Interviewer: This site on glutaredoxin mixes tyrosine and proline rings with exposed backbone and charges of both signs. How does a 72-residue minibinder meet such varied chemistry?

The target sequence is: MAMTKAKDLISSSPVVIFSKTYCPYCTSVKKLLSDLRAAYKAVELDTESDGAEIQAALAQLTGQRTVPNVFIGGKHIGGCDDTMALNKSGKLVPLLTEAGAIAATTASASS

The starting binder is: SLRGLSRRERDAELDRRYKEAFLEAAREHPELSQRISRVAQEEEIRAIERLEDLSLEEVRERMRRIVRRVAQ

Backbone model:
Amino acid sequence: MAMTKAKDLISSSPVVIFSKTYCPYCTSVKKLLSDLRAAYKAVELDTESDGAEIQAALAQLTGQRTVPNVFIGGKHIGGCDDTMALNKSGKLVPLLTEAGAIAATTASASS
Amino acid sequence: SLRGLSRRERDAELDRRYKEAFLEAAREHPELSQRISRVAQEEEIRAIERLEDLSLEEVRERMRRIVRRVAQ
């Protein structure tokens, strides 16, 4: 069932981006997270056979029908504009750190 | 026509048609691509939800209207 799958995907990684491979806004969010050295999982709905069903389930769960649809620590963040706004206000890195997507002491500290 | 396909198959095919039309429009108007994408995504979602039977050429015509709208 697509609802169960959507919920499982949301909790499957510290950051989950529901995405489409050709979407410029999805690319922008992925670039931001990569620049911050945050781990994320991208679910490319345009390559999934049940992608439209998952997207509809996400709309039912969150009210958001569009991609990118971003979740951090299982919490619905929103789309590209929402994610960028959190970054500009200094709130994105703390959320990523709390979720375990960035190392708690420093971003990108590999050793 | 998308008739004769399962719901999942028709949704995937309609998404492919929107993707093709979007990439054509974005190549022609690279400076508008983000604005086109935002409007086109909402229109695609509505077309899928309403079970619209749109050929590729019908999607292209819709995309041309979106380009005119965002270029305004």

Designer: Substitutions let us examine that position by position, each against the working design, meaning the best so far. All structures and outcomes here are computed, not measured, and real binding may differ.

Interviewer: Binder Gln41 rests against target Thr66 and Val67 and hydrogen-bonds to the Val67 backbone. With Q41L, which way would binding move?

Designer: Sharply downward, the prediction says. No reliable bound arrangement emerges, so there are no new contacts to read. Leucine is similar in size but lacks the amide, which suggests that the hydrogen bond matters.

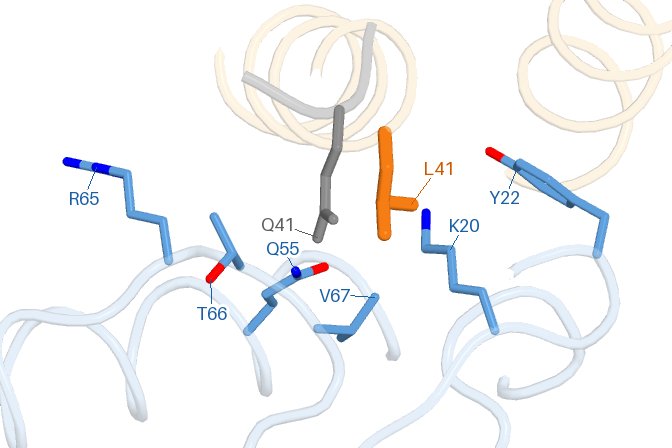
Q41L is shown near target Thr66 and Val67, with the old side chain gray, the new one orange and target residues blue. Dashes in these pictures mark polar contacts in a single prediction; the discussion ignores those that don't recur across predictions.

Interviewer: Binder Asp15 forms a salt bridge with target Lys20 and a hydrogen bond with target Tyr22, while binder Phe22 lies against target Tyr22 and Pro24. What follows from D15E with F22Y?

Designer: Decline, predicted to be large. The binder's placement becomes uncertain. A longer acid or an added hydroxyl might disturb the fit around target Tyr22, but this design cannot separate them.

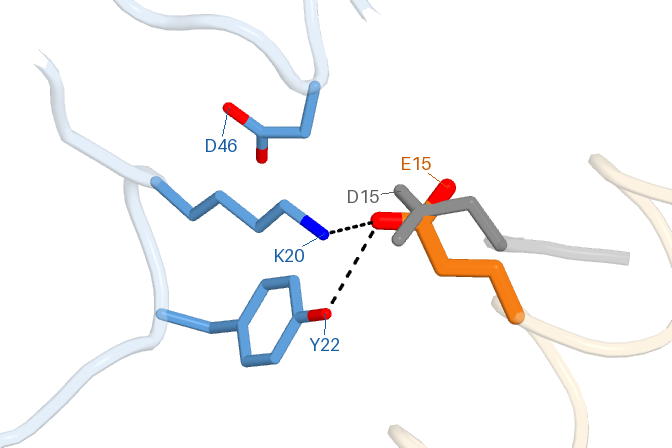
D15E is shown with target Lys20, Tyr22 and Asp46.

Interviewer: Binder Ile45 sits against target Arg65 and Thr66. Is I45V enhancing, neutral or detrimental?

Designer: Strongly detrimental to predicted affinity, with no dependable complex. Valine keeps the branching but is a carbon smaller, so it may fall short of that target loop.

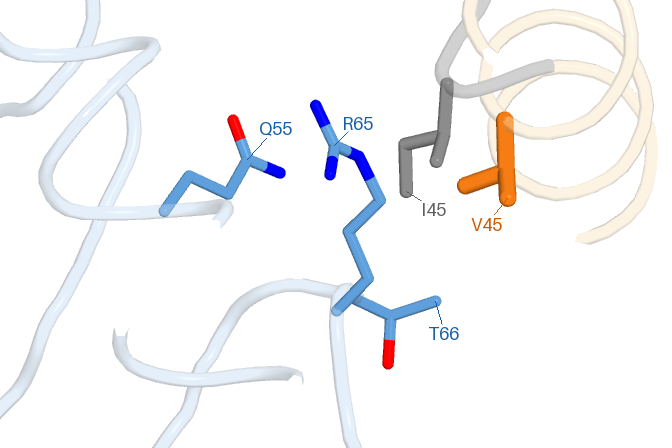
I45V is shown with target Gln55, Arg65 and Thr66.

Interviewer: Binder Ser33, on the second helix, only grazes target Pro24. Where would S33E take binding?

Designer: Upward, by prediction, and S33E enters the working design. Glu33 settles against Pro24. No salt bridge appears, so the gain plausibly comes from the longer side chain reaching the proline ring.

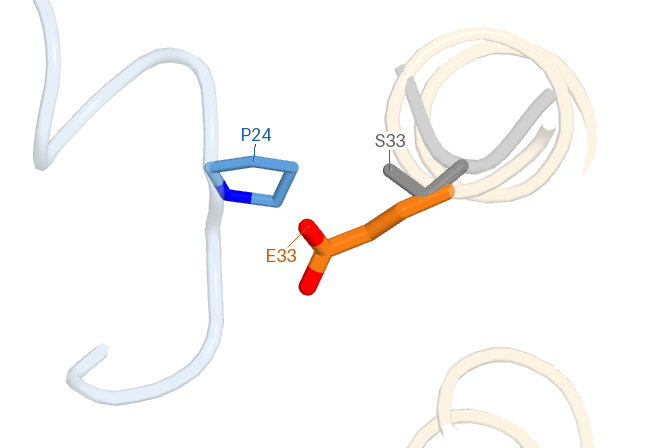
S33E is shown beside target Pro24.

Interviewer: Return to binder Ile45 and its contact with target Arg65 and Thr66. What is your word for I45R?

Designer: Decline, and a steep one in the prediction. The binder finds no convincing position. Arginine would replace compact hydrocarbon with a positive charge beside Arg65, probably adding repulsion to poorer packing.

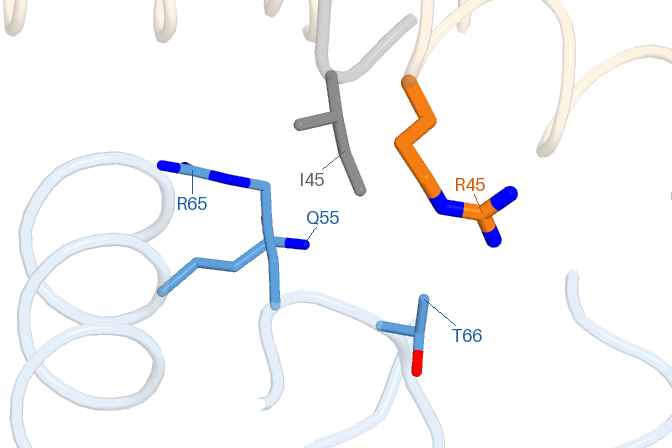
I45R appears beside target Gln55, Arg65 and Thr66.

Interviewer: Binder Ser37 lies against target Pro24, and binder Arg38 now just brushes target Tyr25. How do you classify S37H with R38E?

Designer: As severely detrimental to modelled binding, leaving the complex unresolved. Histidine could crowd the proline, and glutamate could be repelled by nearby target Asp81. Either or both may be responsible.

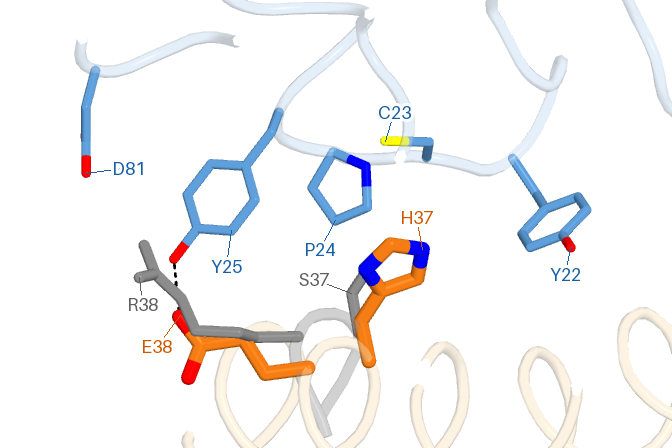
S37H and R38E are shown with target Pro24, Tyr25 and Asp81.

Interviewer: Binder Glu44 makes a salt bridge with target Lys20. If the working design acquires E44R, which way does binding go?

Designer: Far downward, as computed, with no trustworthy placement. The likely cause is charge reversal, which turns attraction to Lys20 into repulsion.

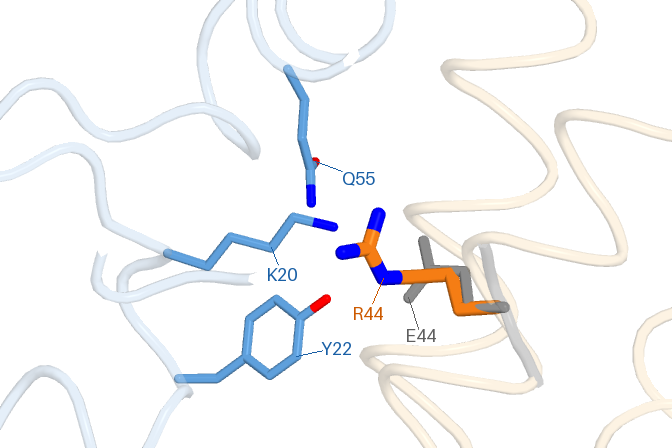
E44R, laid onto the earlier design's pose, is shown with target Lys20, Tyr22 and Gln55.

Interviewer: Binder Ile48 has no consistent contact with the target. A verdict on I48F?

Designer: Decline. The predicted loss is large, and the binding arrangement is unclear. The contacts do not explain this, though a bulky, wholly nonpolar ring might fit poorly here.

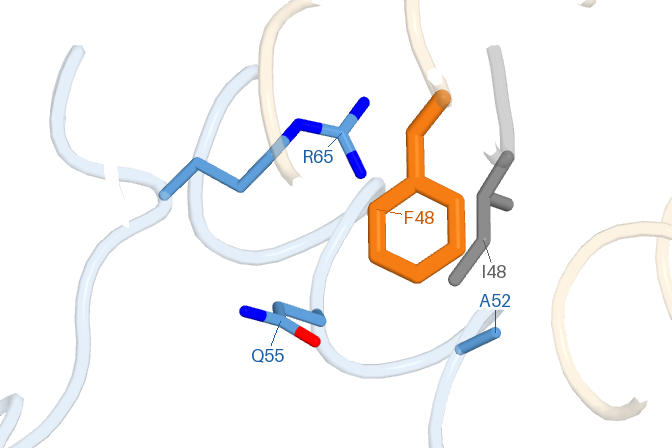
I48F is shown with target Ala52, Gln55 and Arg65.

Interviewer: Take D15E alone, at the binder aspartate that links target Lys20 and Tyr22. Enhancing, neutral or detrimental?

Designer: Detrimental, in the prediction. Glu15 keeps the salt bridge and lies against target Lys20 and Asp46, but loses the hydrogen bond to Tyr22. The extra carbon seems to preserve the charge pairing while spoiling the geometry. The decline is milder than with F22Y included, suggesting that F22Y adds harm in that pair.

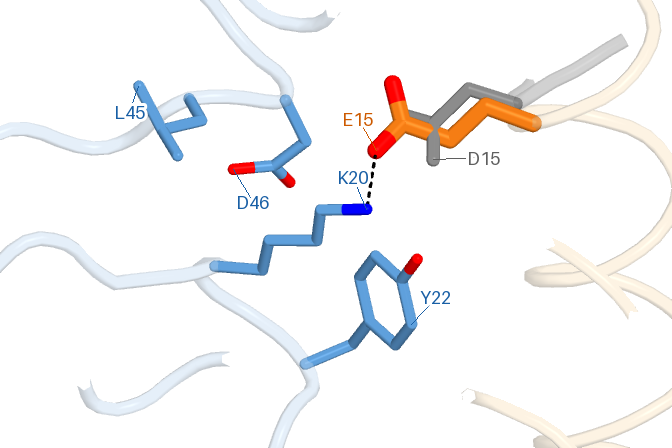
D15E appears among target Lys20, Tyr22, Leu45 and Asp46.

Interviewer: What direction do you expect from E44K, again replacing the binder glutamate paired with target Lys20?

Designer: Steeply downward for predicted binding, and no clear complex forms. Lysine and arginine differ in shape but share a charge and an outcome, which strengthens the case for an acid facing Lys20.

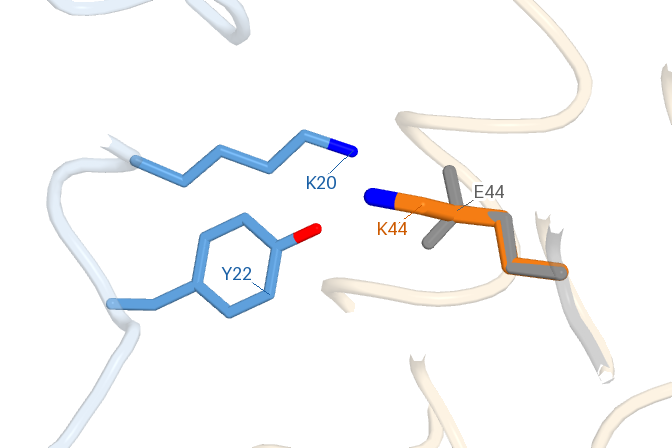
E44K, laid onto the earlier design's pose, is shown with target Lys20 and Tyr22.

Interviewer: Binder Gln34 touches target Pro24 and Tyr25, and its backbone hydrogen-bonds to Tyr25. Binder Ile48 still lacks a steady partner. How would you sum up Q34L with I48H?

Designer: Improvement, as modelled, and both substitutions join the working design. Leu34 keeps the same contacts, including the backbone bond, while His48 lightly touches target Ala52. Leucine may suit the rings better than a polar amide does, but neither substitution can be credited alone.

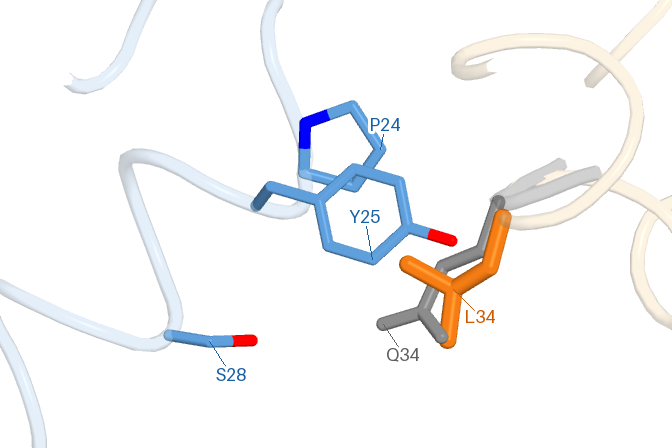
Q34L is shown with target Pro24, Tyr25 and Ser28.

Interviewer: With binder Leu34 now against target Pro24 and Tyr25, how does L34E classify?

Designer: Detrimental to expected affinity. Glu34 retains both the packing and the backbone hydrogen bond, so the contacts alone give no explanation. One possibility is the cost of drawing a charged group partly out of water to lie against those rings.

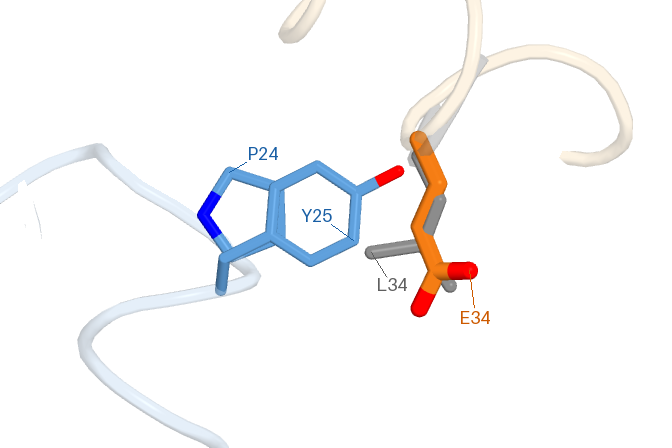
L34E is shown with target Pro24 and Tyr25.

Interviewer: Binder His48 makes only glancing contact with target Ala52. Which way would H48R move binding?

Designer: Upward, according to the prediction, so the working design takes it on. Arg48 rests against Ala52 and hydrogen-bonds to target Gln55. Elsewhere, binder Asp15 regains its hydrogen bond to target Tyr22, which the preceding working design lacks. Arginine's flexible reach and polar tip, both missing from phenylalanine, apparently outweigh its closeness to the positive target Lys20.

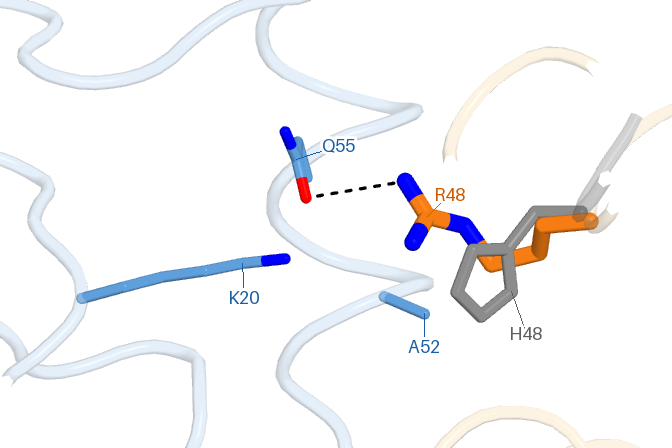
H48R is shown with target Lys20, Ala52 and Gln55.

Interviewer: Binder Gln41 currently touches target Thr66 and hydrogen-bonds to the Val67 backbone. Give me a word for Q41I.

Designer: Decline, computed to be severe. Ile41 contacts target Cys23 and Val67, but its side chain cannot make the hydrogen bond, and binder Leu34 also loses its backbone bond to target Tyr25. Together with Q41L, this suggests that nonpolar contact cannot replace the amide.

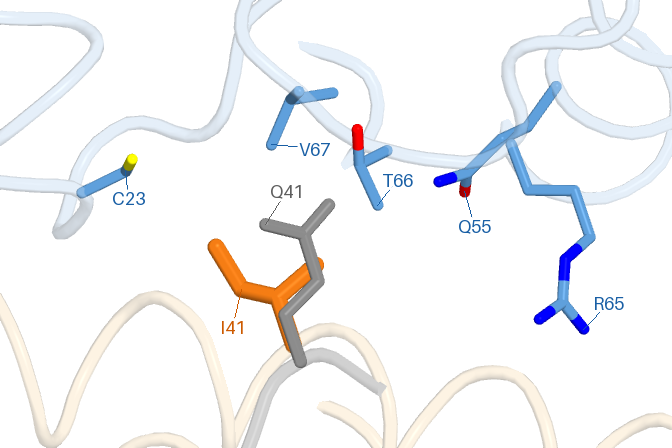
Q41I is shown with target Cys23, Thr66 and Val67.

Interviewer: Binder Leu34 meets target Pro24 and Tyr25, with that backbone bond to Tyr25. Is its isomer, in L34I, enhancing, neutral or detrimental?

Designer: Detrimental, as predicted. Ile34 still touches both rings, but the hydrogen bond disappears. Isoleucine branches closer to the main chain, which may hinder the helix's approach. A side chain can thus influence a bond it does not itself make.

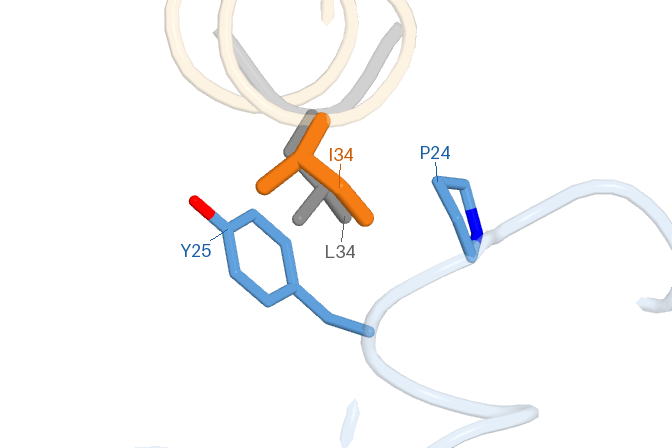
L34I appears beside target Pro24 and Tyr25.

Interviewer: Binder Leu23, on the first helix, now only skims target Tyr22. Where would binding go with L23K?

Designer: Probably nowhere, since predicted binding stays about level, and the working design keeps leucine. Lys23 has no lasting target contact. The position seems peripheral enough that little is lost.

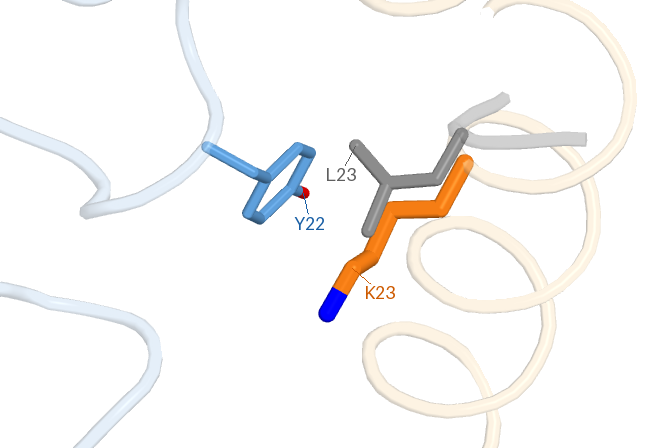
L23K is shown with target Tyr22.

Interviewer: Which design comes out best overall?

Designer: The one carrying S33E, Q34L and I48R relative to the start. It is predicted to bind far better than the starting design, and its interface is modelled with confidence.

Its sequence is: SLRGLSRRERDAELDRRYKEAFLEAAREHPELELRISRVAQEEEIRARERLEDLSLEEVRERMRRIVRRVAQ

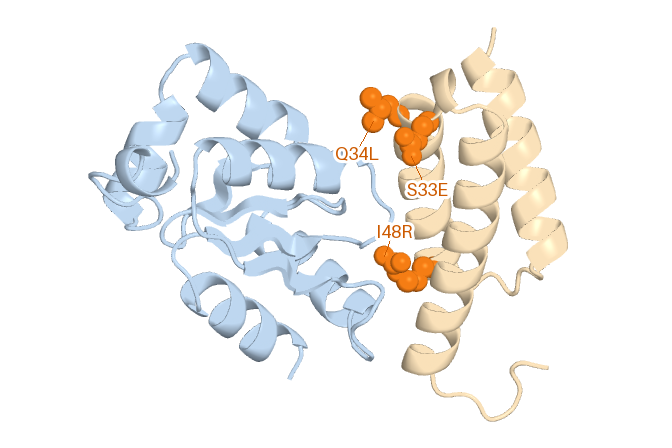
The whole final complex is shown with the target pale blue, the binder pale orange and the side chains that differ from the start as orange spheres.

Interviewer: What does this target want from a binder?

Designer: The predictions favor precisely placed polar groups surrounded by close packing. On the binder, that means the Gln41 amide for the target's Val67 backbone, and acids at positions 15 and 44 for target Lys20, with the shorter aspartate at 15 also bonding to target Tyr22. Binder Ile45 supplies hydrocarbon of suitable size against target Arg65 and Thr66.

Around target Tyr22, Pro24 and Tyr25, they favor binder Phe22, Glu33, Leu34, Ser37 and Arg38, although positions 22, 37 and 38 are varied only in paired substitutions. At binder position 48, they favor a long hydrogen-bond donor that reaches target Gln55. The modelled interface also has salt bridges from binder Arg8 to target Glu53, binder Lys19 to target Asp46, and binder Glu42 and Glu49 to target Arg65, whose importance these designs do not test.

The binder substitutions they disfavor are nonpolar replacements at 41, positive charge at 44 or 45, a smaller side chain at 45, a longer acid at 15, phenylalanine at 48, and an acid or a branch close to the backbone at 34.